Client: The site on this target, a putative 5'(3')-deoxyribonucleotidase, mixes greasy side chains with charged ones. A minibinder has to cover nonpolar surface without cutting charges off from water and leaving them unpaired.

The target sequence is MKLMNVVKLMIRAIARAKKTDKPIVYIDMDNVLVDFQSGIDSLSIWEKNQYEGRYDECPGIFAHMKPMKGAIAAFEVLNKHFDCYILSTAPWDNPGSWQDKRLWVERYLGKGAYKRLILSHHKQLNFGHYLIDDRTKNGAGEFMGEHIHFGTDEFPDWFSVVTYLTSENK

The starting binder is MSLRERIRIMLVDIGKAIVLENLIEALSILKNPKSSKKEKRDARKKIKELRVVHDQLNELANQ

The two are predicted to dock like this:
Amino acid sequence: MKLMNVVKLMIRAIARAKKTDKPIVYIDMDNVLVDFQSGIDSLSIWEKNQYEGRYDECPGIFAHMKPMKGAIAAFEVLNKHFDCYILSTAPWDNPGSWQDKRLWVERYLGKGAYKRLILSHHKQLNFGHYLIDDRTKNGAGEFMGEHIHFGTDEFPDWFSVVTYLTSENK
Amino acid sequence: MSLRERIRIMLVDIGKAIVLENLIEALSILKNPKSSKKEKRDARKKIKELRVVHDQLNELANQ
């Protein structure tokens, strides 16, 4: 095999690898895309009393939650410029929440999120460049890429997150 | 939910998407080494205006 043929094959392989090089961004649901308090507000007084301190275990609580302010617009815009996935934890002791989170993604994020939902209690197992998450639980604090702490002084809203991600994307 | 409220929510969401797209465009001007001093100055001004509009849209969503 001539050396020039090997070099040409390497150049083609490098070019193919760069063609798909959008940064991978994982986006949490609760208190990032989804207003969890809106679910709590929908509960009866008896449900609130029974599930105080463990509202995520209340059957049906995830079915009618509202989007966080600016979340739908931010997902739509980010999905044009990044390889976006939803990375959320569905409570183990609320099996209906797994279905409800999948339906929520379809209802509010539409075709742009088709087959892009990941439900995991171990977020750190997912390779990616960025994780937008308001907490460190369920492996978020051990994420190998950059954890963007949603809701902090540095990242108080979606405007700040989009500004940061756009400034870092090269 | 009333028709008026549905229309308001829709307009706020559309407005936020427009704001964020314009933000990305303005930031790209700042990052481009071929951008003039005037273009970069105008882009910085636009980003400040976009922040104001974004905050106003968030306030409207709370009403």

Consultant: Every structure and outcome here is computed, not measured. The starting binder has no reliably predicted pose. Each variant is compared with the incumbent, the best design up to that point.

Client: What is the expected affinity change for I to V at position 24 with L to I at position 27?

Consultant: A predicted increase, so this becomes the incumbent. A credible pose appears, with the binder's first helix resting V24 against target H81 and T166, and I27 against target T163, T166 and S167. Compact, branched side chains may suit these small polar neighbours, though neither mutation is tested alone.

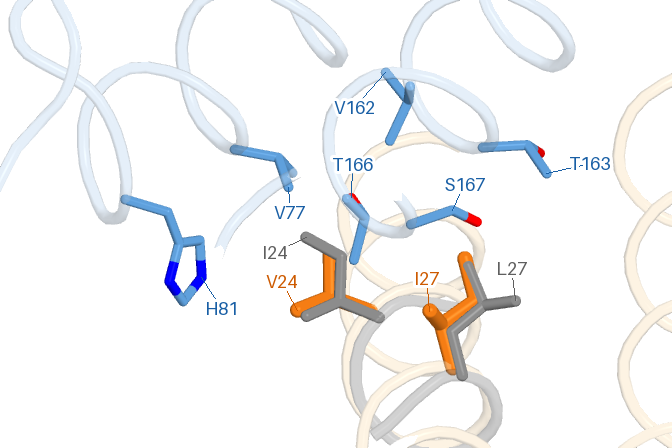
I to V at position 24 and L to I at position 27 near target H81, T163, T166 and S167, with old side chains gray, new ones orange and target residues blue. In every panel, a dashed line is a polar contact in that particular model; the text goes by what most predictions agree on, which may be fewer bonds.

Client: Does L to R at position 23 with H to R at position 54 bind more tightly or more loosely?

Consultant: Far more loosely, by prediction, with no dependable pose. In the incumbent, L23 lies against target F159, V162 and T163, while H54, on the second helix, also meets F159. Burying charge on this greasy patch is probably costly.

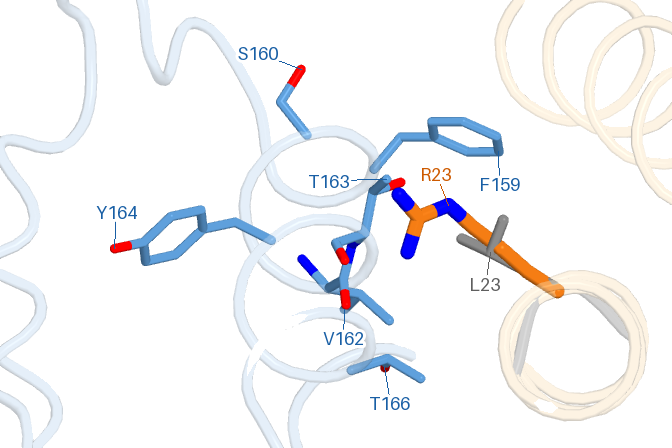
L to R at position 23, overlaid on the earlier pose, near target F159, V162 and T163.

Client: State how A to V at position 17 alters the interaction.

Consultant: The modelled interaction is greatly enhanced, and V17 is kept. Alanine only grazes target A73, E76 and V77, whereas valine sits firmly against A73 and E76. Its extra methyl groups seem to fill a gap, outweighing a lost hydrogen bond from binder N62 to target K69.

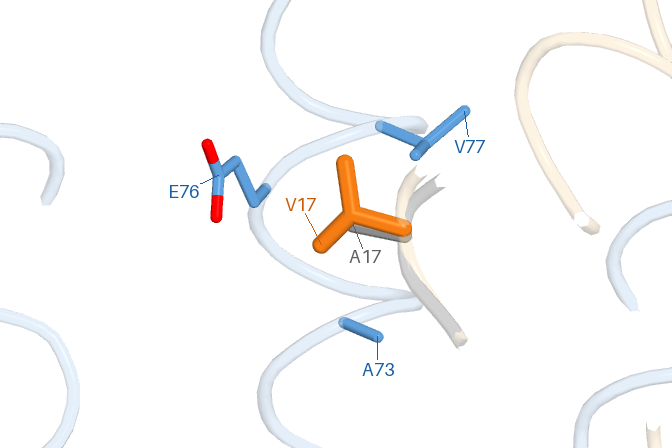
A to V at position 17 beside target A73, E76 and V77.

Client: Claim: I to F at position 47 with H to V at position 54 beats the incumbent. Agree or disagree?

Consultant: Disagree; predicted binding is far worse, and the pose becomes uncertain. The incumbent's I47 brushes target F159 and its H54 leans on it. Crowding at 47 or losing the ring at 54 could be responsible.

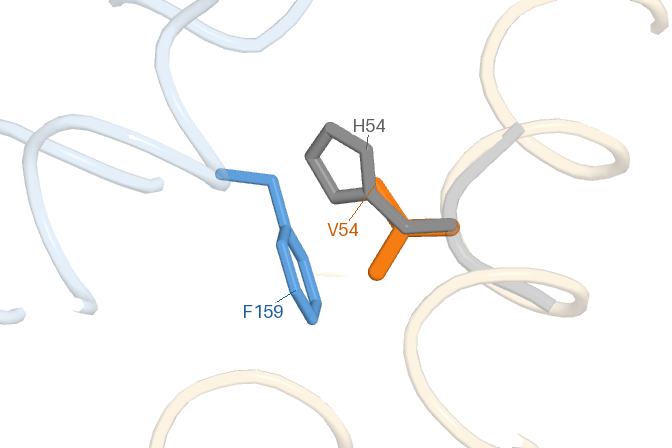
H to V at position 54, overlaid on the earlier pose, beside target F159.

Client: What happens to affinity with V to W at position 17 and L to Y at position 50?

Consultant: Predicted affinity falls sharply, leaving no trustworthy pose. V17 fits against target A73 and E76, and L50 against target F159. One or both of the large rings may simply lack room.

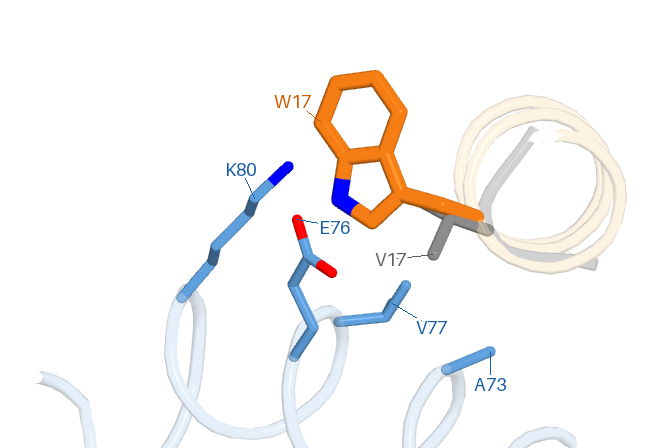
V to W at position 17, overlaid on the earlier pose, near target A73, E76, V77 and K80.

Client: How does N to D at position 58 fare?

Consultant: About equally in the predictions, so N58 stays. Both side chains touch target K69. An acid beside a lysine looks attractive, but no salt bridge appears.

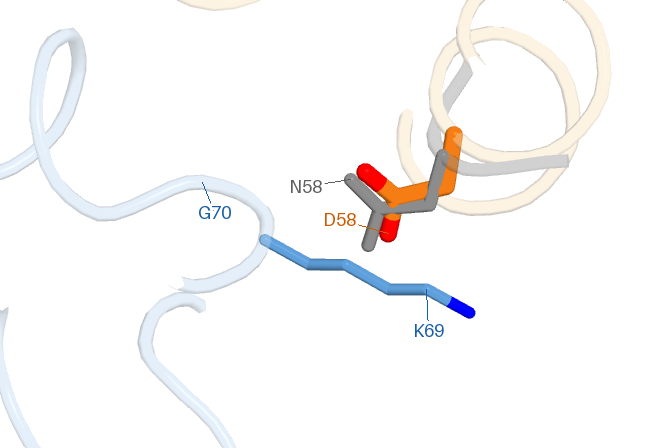
N to D at position 58 near target K69 and G70.

Client: What change is expected from K to R at position 16 with R to H at position 51?

Consultant: A large predicted decrease. K16 skims target G70 and A73, while R16 settles on K69 and G70. H51 keeps R51's contact with target F159 but not its salt bridge to D157. Several other contacts shift too, so the missing bridge is a plausible cause rather than an isolated one.

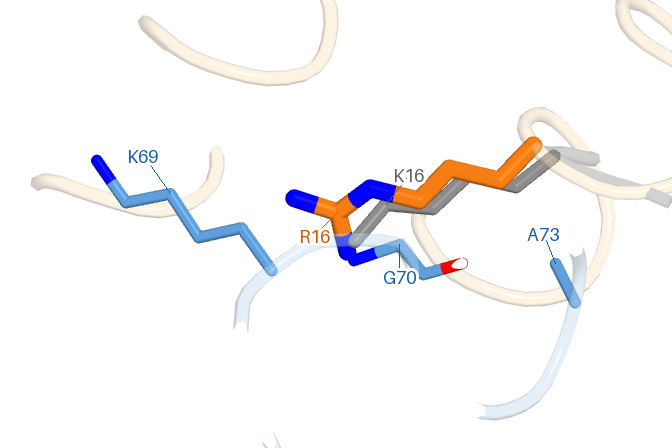
K to R at position 16 near target K69, G70 and A73.

Client: Is binding tighter or looser with K to R at position 31 and I to V at position 47?

Consultant: Looser, as modelled. K31 hydrogen-bonds to the target backbone at T166 and N169; arginine bonds at S167 and N169 instead and rests on S167. V47, like isoleucine, hardly reaches target F159. These contacts offer no clear explanation.

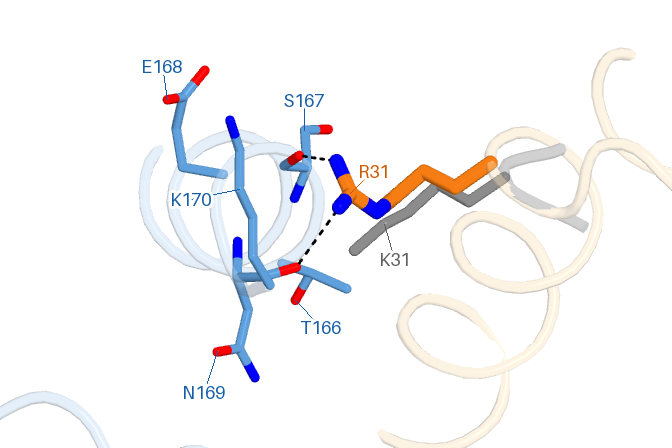
K to R at position 31 near target T166, S167 and N169.

Client: How does K to Y at position 16 alter the interaction?

Consultant: It is greatly enhanced in the prediction, making a new incumbent. Tyrosine lies on target K69 and G70, where lysine scarcely reaches G70 and A73. Binder V19 gains target F159 and N62 regains its hydrogen bond to K69, although V17 leaves E76. The R16 variant shows these shifts too, so they are not sufficient. A neutral ring plausibly suits the flat glycine surface and the neighbouring positive charge.

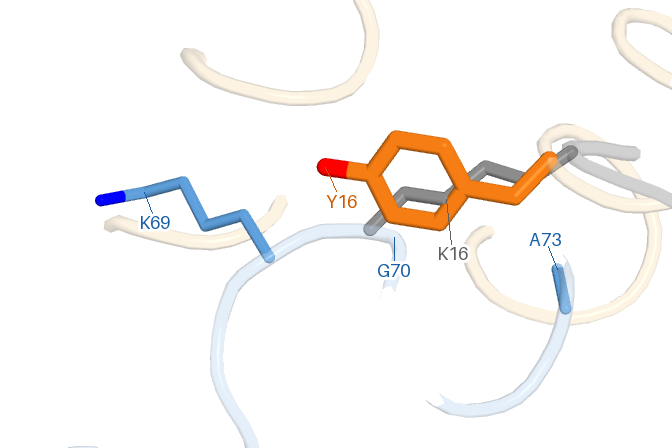
K to Y at position 16 near target K69, G70 and A73.

Client: Claim: I to A at position 47 with R to F at position 51 is a better binder. Agree?

Consultant: Disagree; it is predicted to bind far worse, in a different pose. A47 still only grazes target F159, while F51 meets target A73, F159 and V162 and has no salt bridge to D157. That charge pair may help hold the binder in register.

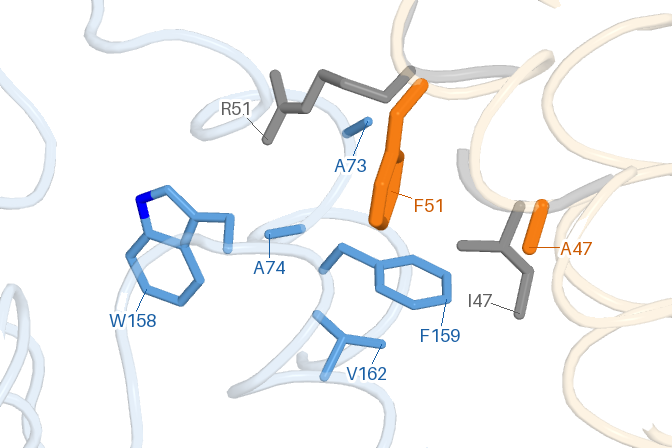
R to F at position 51 and I to A at position 47, with the old binder overlaid on the new pose, near target A73, F159 and V162.

Client: What happens with L to F at position 23 and K to R at position 31?

Consultant: Computed affinity drops steeply, and no convincing pose remains. L23 nestles against target F159, V162 and T163, and K31 bonds to the backbone at T166 and N169. R31 keeps a pose in its earlier pairing, which casts suspicion on the bulk of F23.

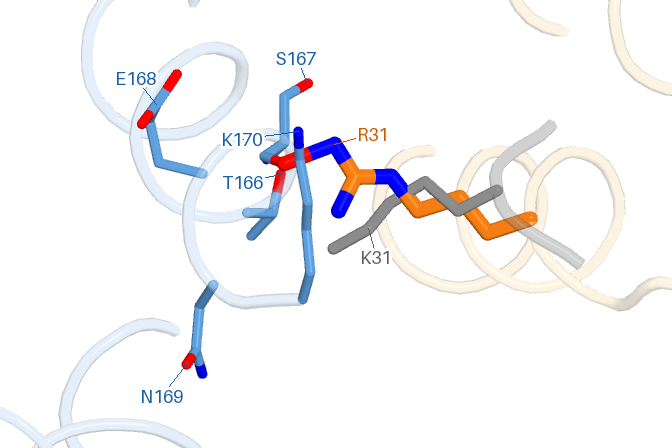
K to R at position 31 near target T166, S167, E168 and N169.

Client: How does N to Y at position 62 compare with the incumbent?

Consultant: About equally, by prediction, so it is not kept. Tyrosine trades a hydrogen bond to target K69 for packing against it, while binder N58 gains a backbone hydrogen bond with K69. The exchange appears to balance.

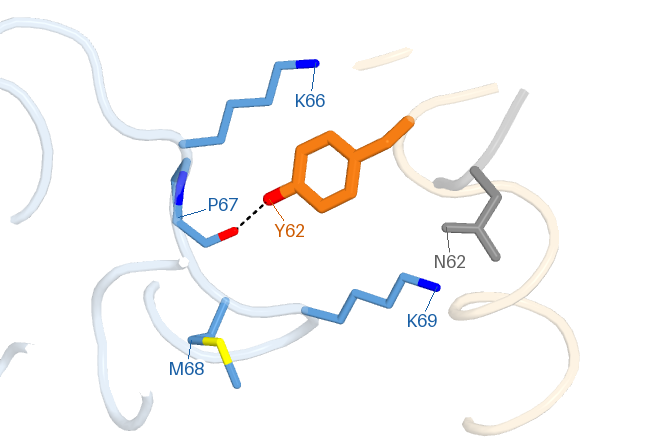
N to Y at position 62 near target K66, P67, M68 and K69.

Client: What is expected from D to H at position 13 with H to F at position 54?

Consultant: An increase in predicted affinity, and both carry forward. D13 barely reaches target A73, whereas H13 contacts I72 and A73 and hydrogen-bonds to E76, replacing an acid with a partner for one. F54 adds target W158 to histidine's contacts with D157 and F159, and binder I47 closes on F159. Either mutation could supply the gain.

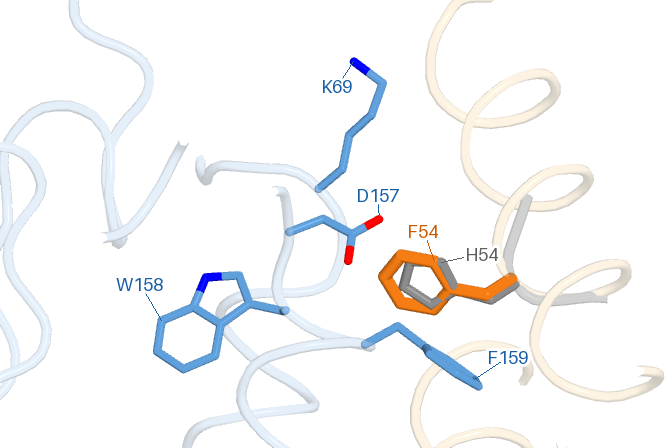
H to F at position 54 near target D157, W158 and F159.

Client: Does L to V at position 50 tighten or loosen binding?

Consultant: Neither; it is modelled to bind about as well, and L50 stays. Valine still meets target F159, though binder I47 loses that contact, apparently at little cost.

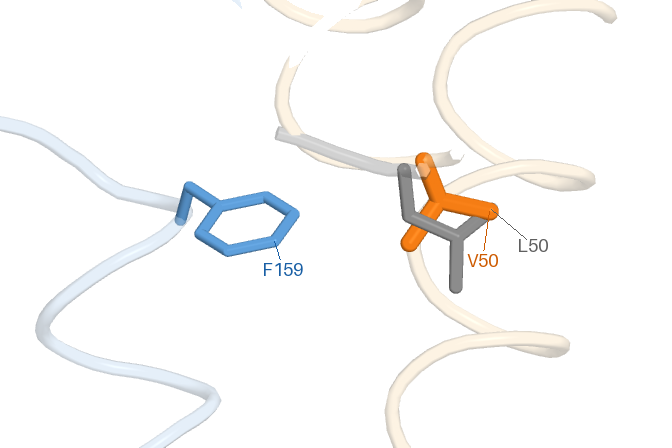
L to V at position 50 beside target F159.

Client: State the effect of L to S at position 20 with A to L at position 61.

Consultant: The predicted interaction is greatly diminished. L20 spans target A73, A74, V77, F159 and V162, but serine reaches only A73 and V77. Binder H13 also loses A73 and its bond to E76, while position 61 touches target K69 either way. A hollow in the nonpolar core is the likeliest cause.

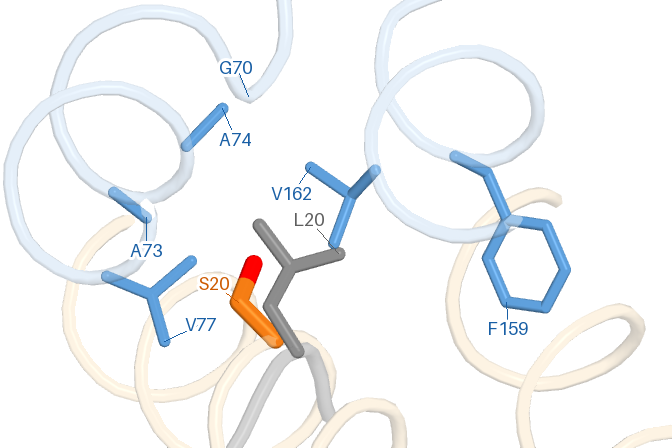
L to S at position 20 among target A73, A74, V77, F159 and V162.

Client: Claim: N to Y at position 58 improves on the incumbent. Agree?

Consultant: Disagree; predicted binding is worse. Both residues lie against target K69, so the contacts leave this unexplained. The ring may be too bulky here.

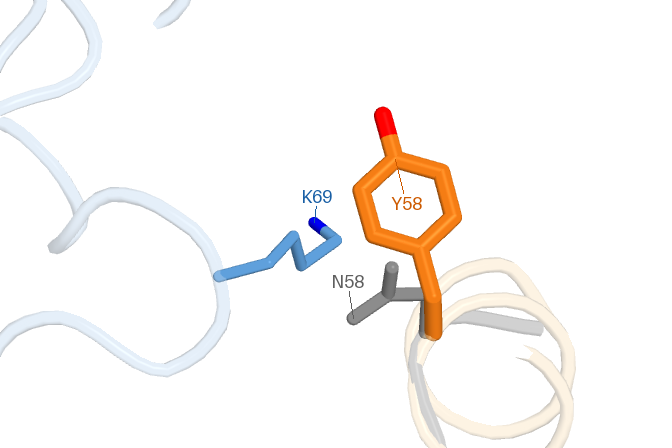
N to Y at position 58 beside target K69.

Client: What happens with Y to F at position 16 and L to F at position 50?

Consultant: Modelled affinity falls. F16 retains target K69 and G70, and F50 retains F159, but binder V19 and I47 both lose F159. The larger F50 may displace its neighbours, or the tyrosine hydroxyl may matter.

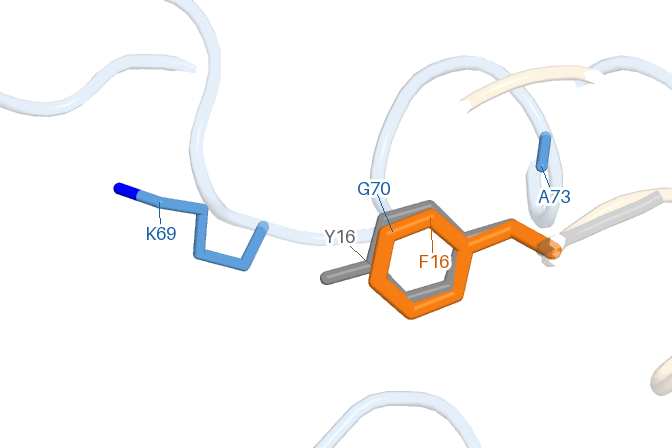
Y to F at position 16 near target K69, G70 and A73.

Client: How does N to S at position 58 fare?

Consultant: About equally in the model, so the incumbent stands. Serine keeps contact with target K69, and binder F54 picks up target G70. Small polar residues seem interchangeable at 58.

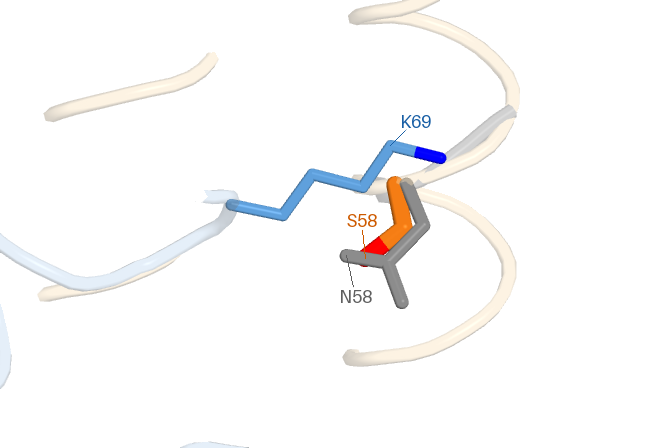
N to S at position 58 beside target K69.

Client: What change is expected from L to S at position 20 with R to Y at position 51?

Consultant: A large predicted decrease, with no reliable pose. The variant gives up both leucine's reach from target A73 to V162 and arginine's salt bridge to target D157, and either loss could be damaging.

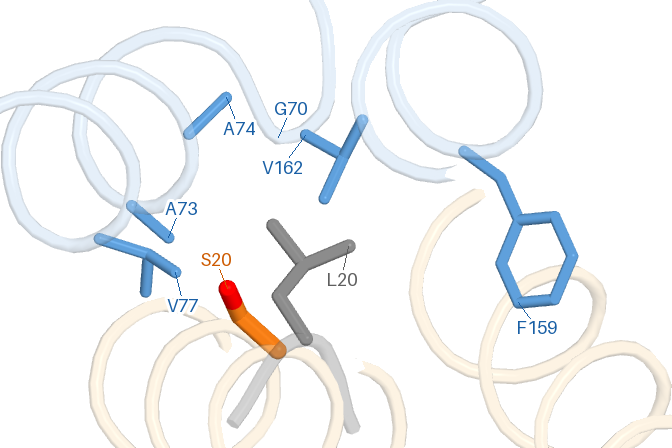
L to S at position 20, overlaid on the earlier pose, among target A73, A74, V77, F159 and V162.

Client: Which design is best overall?

Consultant: The one carrying H13, Y16, V17, V24, I27 and F54. It has a confidently modelled interface and is predicted to bind far better than the start.

Its sequence is MSLRERIRIMLVHIGYVIVLENLVEAISILKNPKSSKKEKRDARKKIKELRVVFDQLNELANQ

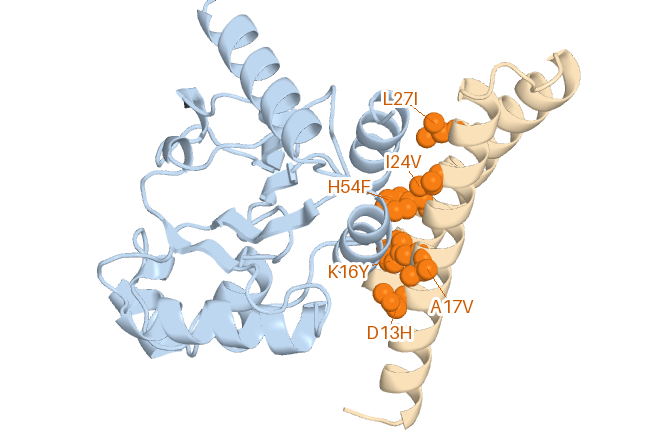
The whole final complex, with the target pale blue, the binder pale orange and side chains that differ from the start as orange spheres.

Client: What does this target want from a binder?

Consultant: The predictions favor a snug nonpolar collar around target F159, made of binder V19, L20, L23, I47, L50 and F54, with L20 reaching across to target A73 and V77. The best-supported individual choices are valine at 17, against target A73, and tyrosine at 16, over target K69 and G70. Branched V24 and I27 cover the surface near target T166.

Around that core, they favor polar partners: binder R51 with target D157, E21 with target K80, H13 with target E76, and K31 with the target backbone. Position 58 tolerates small polar residues, and 62 accepts asparagine or tyrosine.

They disfavor tyrosine at 58 and, on the evidence of paired mutations only, serine at 20, replacing R51 or K31, arginine at 23 or 54, and large rings at 17, 23, 47 or 50.